User: The target is a type II toxin-antitoxin system RelE/ParE family toxin from Micrococcaceae.

Target sequence: MSYAVQLAPAAVRQLRKLPPDPRRRIQAAIELLAETPRAPGAKKLTGSSGDWRVRTGDYRIIYEIRDAQLIVLVVAMGHRRDIYQH

Starting nanobody binder: DVQLVESGGGLVQAGGSLRLSCAASGFALFLYVNYWGRQAPGKGREWVSGIDLDEDDTAYASSVKGRFTISRDNAKNTLYLQMNNLKPEDTALYYCAKSENLELRENPPEEDLYWGQGTQVTVSS

A model of the two together, with the target as the first chain:
Amino acid sequence: MSYAVQLAPAAVRQLRKLPPDPRRRIQAAIELLAETPRAPGAKKLTGSSGDWRVRTGDYRIIYEIRDAQLIVLVVAMGHRRDIYQH
Amino acid sequence: DVQLVESGGGLVQAGGSLRLSCAASGFALFLYVNYWGRQAPGKGREWVSGIDLDEDDTAYASSVKGRFTISRDNAKNTLYLQMNNLKPEDTALYYCAKSENLELRENPPEEDLYWGQGTQVTVSS
């Protein structure tokens, strides 16, 4: 089953700031979410939002899964140090 | 394997319209900046148009502004170029490209680009 993937504006800005190598890895990871949003490496985060996380190296991708619409919305991404900071 | 396949070219009278398509496989178009370029006989390839990741940001060469519209269908992973009010000077082999550089710009460096094989547009007077 294939989901449509969308990037929130914050996620677009974060993707543009990445160095080329992590950026390519994150782009590849996002493409896989369209096919398998709940792959074995994905973790459902606790809290009111119900967001999910996948990892690629030291980087994290935070996303929502909207099953009724078949949408994966990427809400944030970044280095693990940055994604946990405000 | 990354592929870009252009289609929709043909012979058209001046003032006419065509819509070009570029079907991508092996990657998702919306994660990259995408471009259209063209090459007239005996000339170098020139940039025509570009579109950003979120589709809100587009750019056009001055020679085609107001006549050409770039767009993308993310569900079909396909890039389009709607060409209206065609002129004989628009005659060229039209190519689409994937850009590794995520900054949408005019006249992007060739080193950032992976081009398709092209589709011929011929505009008769």

Every structure here is modelled, and every effect on binding is a prediction rather than a measurement.

In the first trial, what does the binder swap L102I do to affinity for the target?

Model: L102I sharply reduces predicted affinity. Binder L102, in the CDR3 loop, rests against target L15 and R23 and makes a backbone hydrogen bond to R16. With isoleucine, the binder cannot be placed reliably on the target. Isoleucine is just as large and similarly hydrophobic but branches closer to the backbone, which suggests that this site is sensitive to shape. The starting design remains the parent, the best so far and the one to build on.

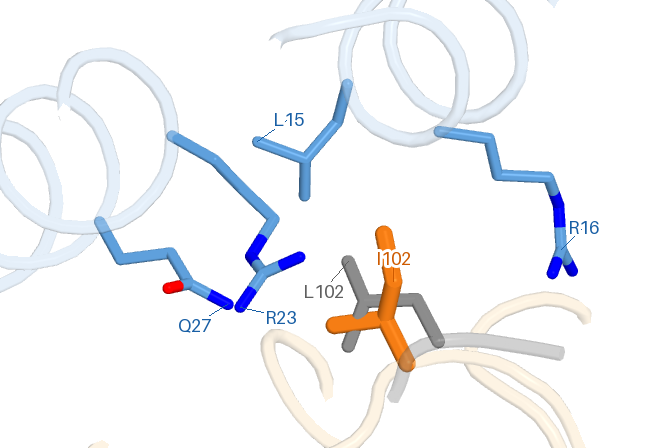
L102I beside target L15, R16, R23 and Q27, with the old side chain in gray, the new one in orange and target residues in blue. Only one of the repeated predictions is pictured each time, with dashes for its possible hydrogen bonds; the text goes by what most predictions agree on, which may be fewer bonds.

User: Does F27H/L102E weaken or strengthen the association with the target?

Model: It greatly weakens the predicted association, so the parent stays. Binder F27, in CDR1, only grazes target E31, whereas L102 lies against target L15 and R23. The variant has no dependable bound model. Putting a charge beside the nonpolar L15 is a plausible cause, though this trial cannot separate the two swaps.

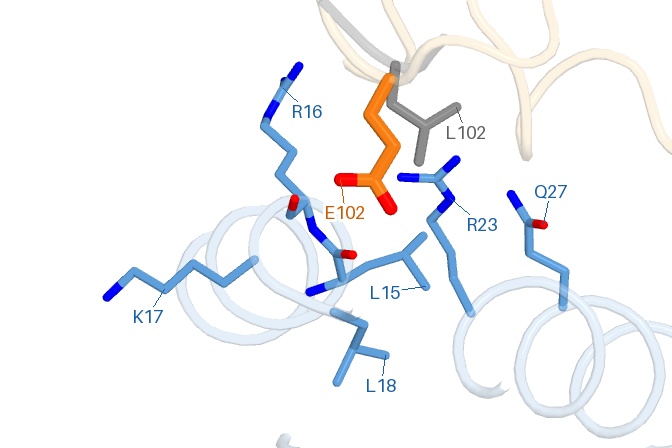
L102E laid onto the parent's pose, with target L15, R16, K17, L18, R23 and Q27.

User: Would F30S likely compromise the binder's hold on the target?

Model: Unlikely; the hold is predicted to tighten. Binder F30, in CDR1, leans on V5 and L7 in a target strand, while serine hydrogen-bonds to the backbone of V5. Binder A28 and L31 now reach V5 too, and Y32 gains a hydrogen bond to target E31. Binder A28 loses its packing against E31, and E100 its salt bridge to target R24. A small polar residue may let the loop settle closer to the strand. This variant becomes the parent.

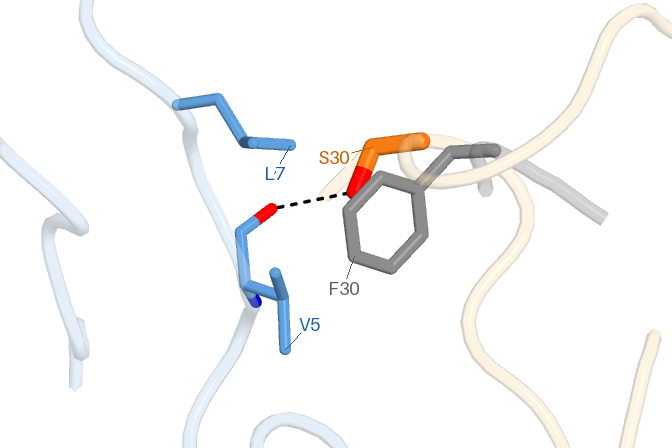
F30S with target V5 and L7.

User: What verdict would you give D52W for binding the target?

Model: Strongly unfavourable; predicted binding falls steeply, and the swap is dropped. Binder D52, in CDR2, forms a salt bridge with target R16. Tryptophan removes the charge and adds a large ring system, and no trustworthy complex emerges. Crowding near R16 is a reasonable guess at the cause.

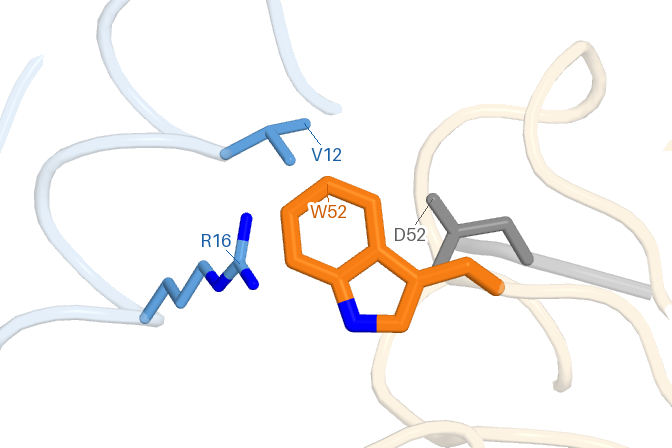
D52W with target V12 and R16.

User: What does A28L do to affinity?

Model: It raises predicted affinity. Binder A28, in CDR1, touches target V5 and makes a backbone hydrogen bond to E31. Leucine keeps both and adds packing against target M1 and E31, although binder L31 loses contact with V5 and Y32 loses its hydrogen bond to E31. The longer nonpolar side chain probably covers surface that alanine cannot reach. A28L joins F30S in the parent.

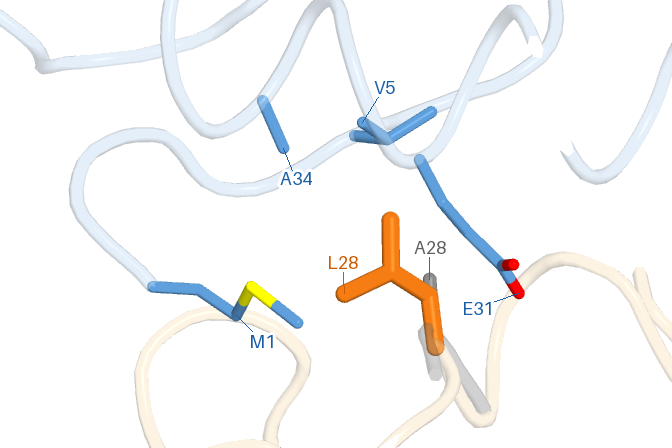
A28L with target M1, V5, E31 and A34.

User: Does F27R/Y32T weaken or strengthen the association?

Model: It weakens it severely in the prediction. In the parent's CDR1, F27 brushes target E31 and Y32 lies against target Q27. The variant finds no convincing position, so there are no new contacts to read. Losing two aromatic rings may cost both packing and support for the loop, but neither swap can be blamed alone. The parent is unchanged.

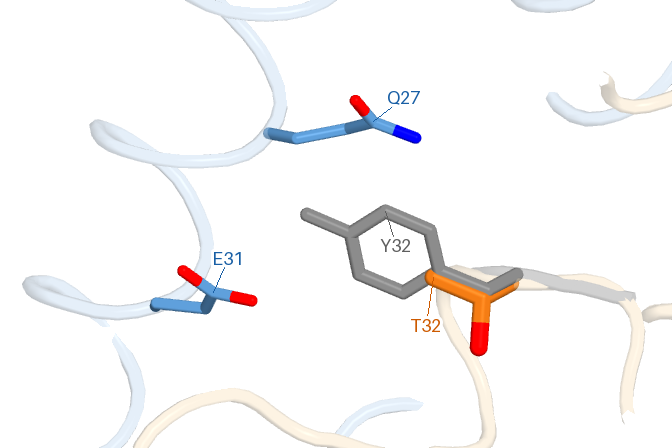
Y32T laid onto the parent's pose, with target Q27 and E31.

User: Would D52S/D56S likely compromise the hold?

Model: Unlikely; the modelled hold tightens. Binder position 52 trades its salt bridge with target R16 for a faint touch, while position 56, also in CDR2, has no lasting target contact before or after. Binder D54 gains packing against target V12. Shedding two charges from an acidic loop may let it sit more comfortably, and the salt bridge appears dispensable. The credit belongs to the pair, and both swaps enter the parent.

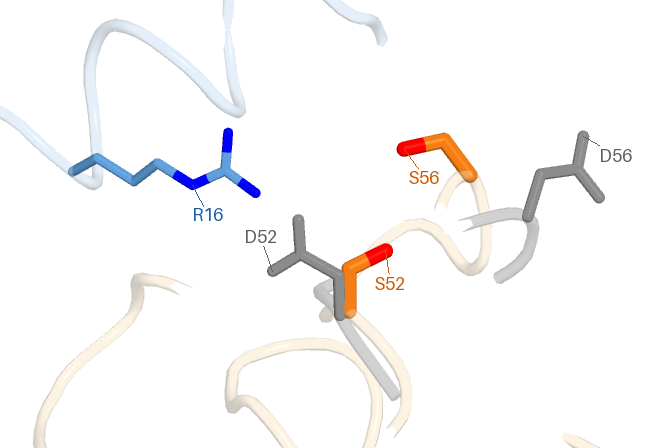
D52S/D56S with target R16.

User: What is your verdict on E103D?

Model: Neutral; predicted binding is about flat. Binder E103, in CDR3, hardly reaches target R16, whereas aspartate forms a salt bridge with it. Binder L53 also gains contact with R16, and E100 pairs with target R24, but binder L102 loses its backbone hydrogen bond to R16. The gains and the loss may cancel, and the parent keeps E103.

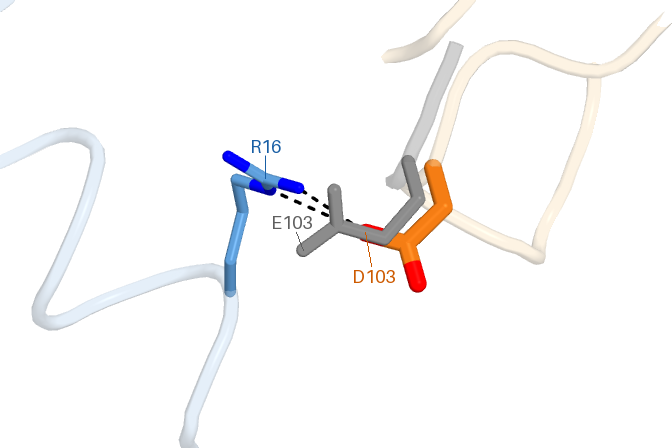
E103D with target R16.

User: How does D54V affect affinity for the target?

Model: It leaves predicted affinity about where it is. Binder D54, in CDR2, sits against target V12, and valine only skims that residue despite being hydrophobic. Meanwhile binder S52 gains a hydrogen bond and E103 a salt bridge, both with target R16. These may offset the looser packing. The swap is not carried forward.

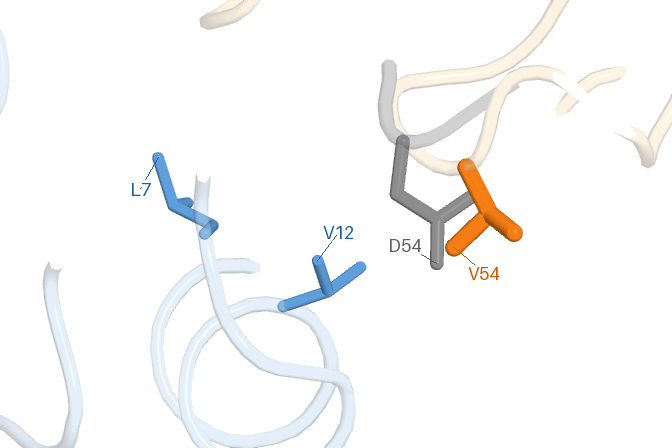
D54V with target L7 and V12.

User: Does S30F/E100D weaken or strengthen the association?

Model: It weakens the computed association, so the parent stands. Phenylalanine at binder position 30 replaces the hydrogen bond to the target V5 backbone with packing against V5 and L7. In CDR3, D100 keeps the backbone hydrogen bond to target R23, adds salt bridges to R23 and R24, and presses against R24.

Elsewhere, binder Y32 bonds to target E31 and binder D54 pairs with target R16, but binder L53 and D54 leave target V12, and L102 loses its backbone bond to R16. Since S30F undoes an earlier gain, it is the likelier cause.

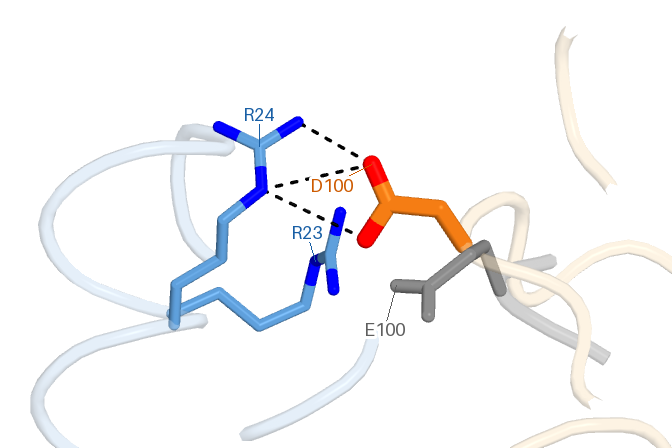
E100D, from the S30F/E100D variant, with target R23 and R24.

User: Would E100D alone likely compromise the hold?

Model: Unlikely; the hold is expected to stay about the same. Either acid at binder position 100 makes the backbone hydrogen bond to target R23, and the double variant's extra salt bridges do not appear. A backbone contact plausibly tolerates a shorter side chain. This also points to S30F as the liability in the previous trial. The parent keeps E100.

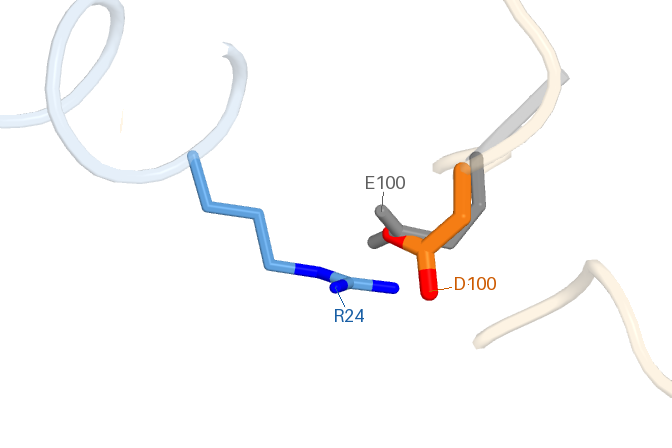
E100D with target R24.

User: What verdict would you give E103L?

Model: Neutral; computed binding hardly moves. Glutamate and leucine at binder position 103 each make only glancing contact with target R16. With aspartate also tolerated, this side chain seems to contribute little, whether acidic or nonpolar. The parent stays as it is.

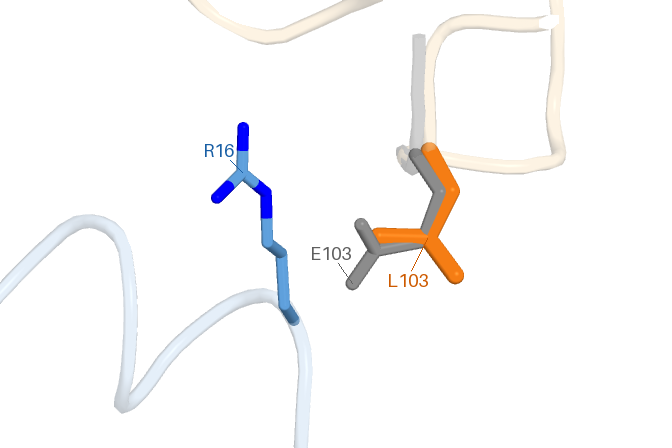
E103L with target R16.

User: What does N107G do to affinity?

Model: It reduces predicted affinity by a wide margin and is discarded. Neither asparagine nor glycine at this CDR3 position keeps in contact with the target. Binder L31 loses its packing against target L7, while binder Y32 gains a hydrogen bond to target E31 and binder E100 meets target R24. These shifts do not readily explain so large a drop. Glycine may make the loop too flexible, but that is conjecture.

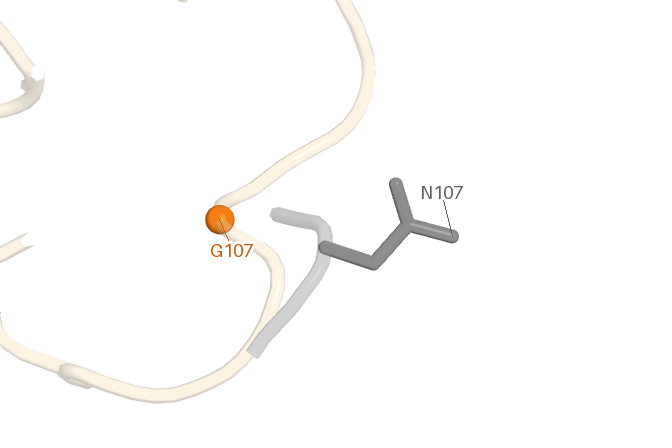
N107G with the parent laid onto the variant's pose, and no target residue near enough to draw.

User: Does L31N weaken or strengthen the association?

Model: It is predicted to weaken it drastically. Binder L31, in CDR1, nestles among target L7, Q27, I30 and E31 and makes a backbone hydrogen bond to Q27. With asparagine, the binder has no reliable placement. A polar amide is probably a poor substitute against the hydrophobic L7 and I30, where it would shed water without finding good bonding partners. The parent retains L31.

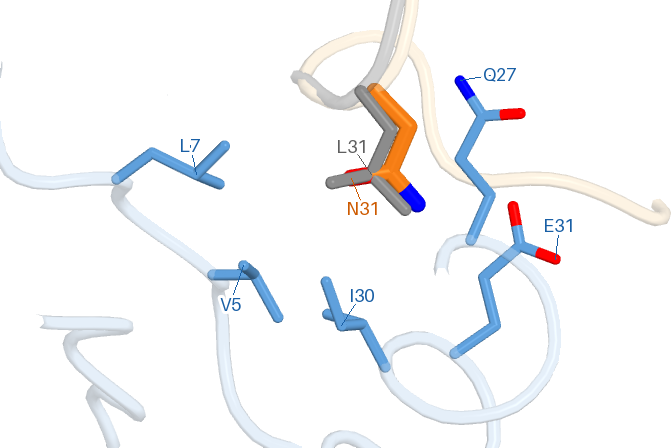
L31N laid onto the parent's pose, with target V5, L7, Q27, I30 and E31.

User: Would S30W/S52Q likely compromise the hold?

Model: Yes, the predicted hold is much weaker. Binder W30 spreads over target V5, Q6 and L7 in place of serine's hydrogen bond, and binder Q52 lies more fully against target R16. However, binder L28 loses target V5, binder D54 loses target V12, and L102 loses its backbone bond to R16. The larger side chains may displace their neighbours, though their separate shares are unknown. Neither is kept.

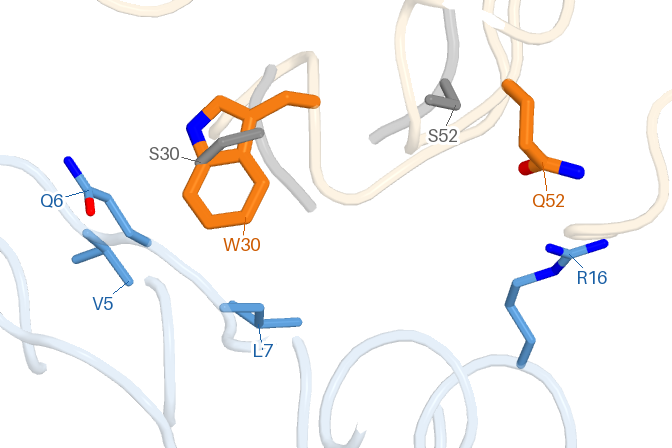
S30W/S52Q with target V5, Q6, L7 and R16.

User: How would you judge F27N for binding the target?

Model: Unfavourable; predicted binding goes down. Where binder F27 only grazes target E31, asparagine sits against it and hydrogen-bonds to it, and binder E100 gains a salt bridge to target R24. Those added contacts do not explain the decline. The phenylalanine ring may support CDR1 from within, which would also fit the poor showing of both double variants that replace it. F27 stays in the parent.

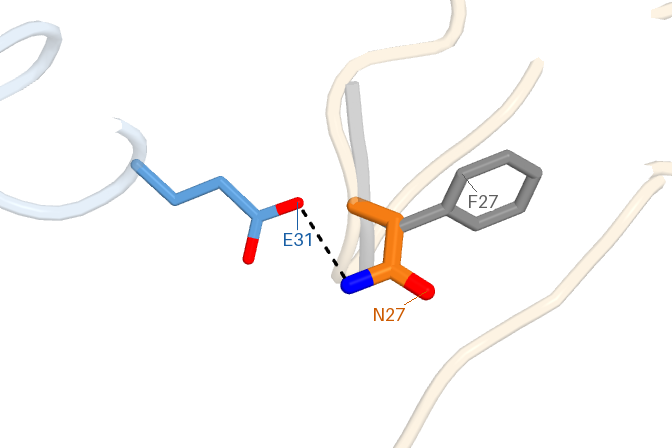
F27N with target E31.

User: What does L53E do to affinity?

Model: It lowers modelled affinity, so the parent keeps its leucine. Binder L53, in CDR2, makes a hydrophobic contact with target V12, whereas glutamate forms a salt bridge with target R16. Binder D54 also pairs with R16 and Y32 bonds to target E31, but binder L102 loses its backbone hydrogen bond to R16. The new charge pairs apparently fail to repay what is lost, perhaps because water competes for them.

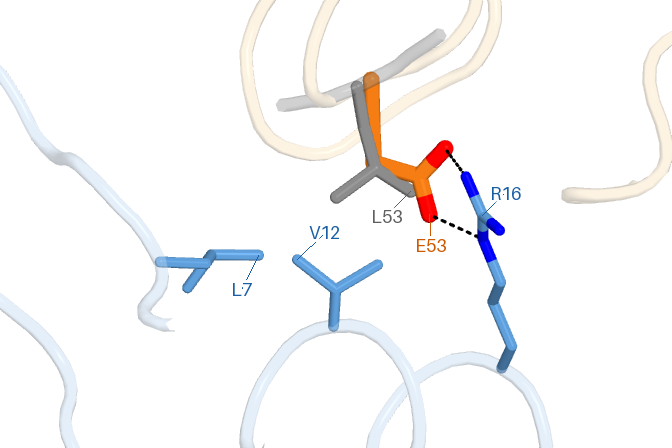
L53E with target L7, V12 and R16.

User: Does S30T weaken or strengthen the association?

Model: Neither, to judge by the prediction. Binder S30 hydrogen-bonds to the backbone of target V5, while threonine rests against V5 instead. Its extra methyl group may compensate for the lost bond. Given how the aromatic residues fare here, small size seems to matter more than that particular hydrogen bond. The parent keeps serine.

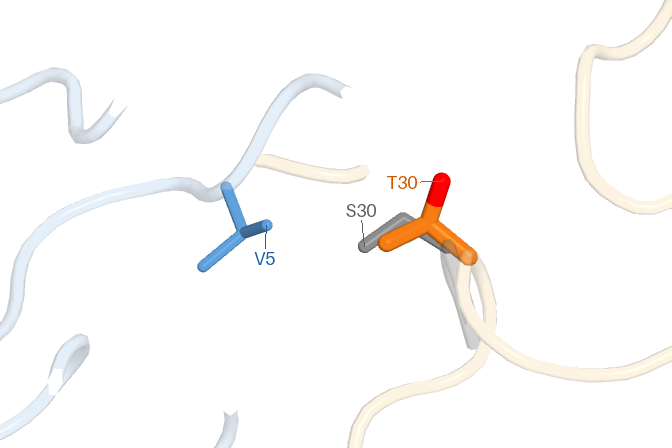
S30T with target V5.

User: Would L102F likely compromise the hold?

Model: Yes, the computed hold loosens greatly. In the parent, binder L102 fits against target L15, R16 and R23 and makes a backbone hydrogen bond to R16. Phenylalanine touches the same residues and reaches target Q27, but that bond disappears, as does the backbone bond from binder E100 to target R23. The ring may wedge CDR3 out of position. As with isoleucine, being hydrophobic does not seem sufficient, and the swap is set aside.

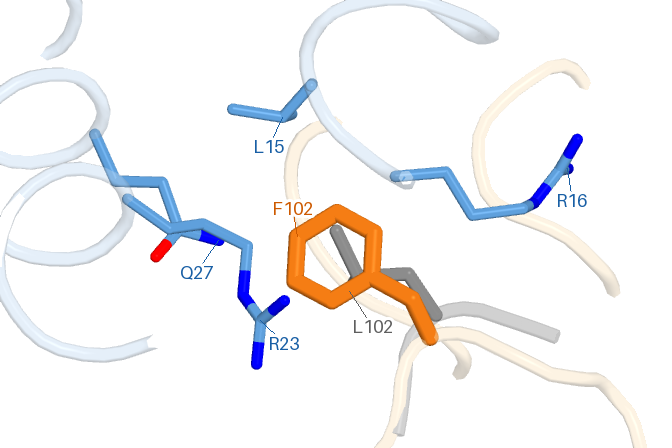
L102F with target L15, R16, R23 and Q27.

User: Which design comes out best overall?

Model: The parent carrying A28L/F30S/D52S/D56S. Its predicted binding is far better than that of the starting design, and its interface is modelled with confidence.

Final sequence: DVQLVESGGGLVQAGGSLRLSCAASGFLLSLYVNYWGRQAPGKGREWVSGISLDESDTAYASSVKGRFTISRDNAKNTLYLQMNNLKPEDTALYYCAKSENLELRENPPEEDLYWGQGTQVTVSS

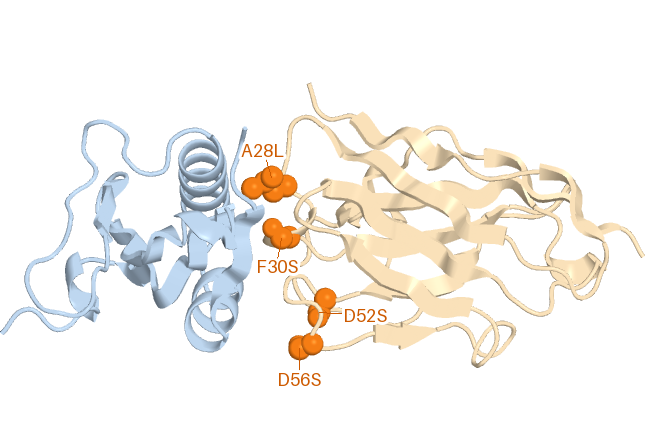
The whole final complex, with the target in pale blue, the binder in pale orange and the side chains that differ from the start as orange spheres.

User: What does this target want from a binder?

Model: The predictions favour well-fitted leucines, supported by hydrogen bonds involving the backbone. In CDR1, binder L31 sits among target L7, Q27, I30 and E31, and binder L28 covers target V5 and E31. Between them, position 30 does best with a small residue, serine or threonine, beside target V5. Binder Y32 lies against target Q27, though its contribution is never isolated.

In CDR2, the predictions favour a nonpolar L53 against target V12, and serines at 52 and 56, taken together, over aspartates. In CDR3, leucine is the clear preference at 102, against target L15, R16 and R23. Binder position 100 makes its backbone bond to R23 with either acid, and positions 54 and 103 tolerate both the acidic and the nonpolar residues tried.

The predictions argue against large aromatic rings at binder positions 30 and 52, a polar residue at 31, a charge at 53 and a change of shape at 102. They also favour keeping F27 and N107, although these make little or no target contact. Extra salt bridges to target R16, R23 and R24 bring no predicted gain in these variants, so preserving the fit of the leucines looks the better priority.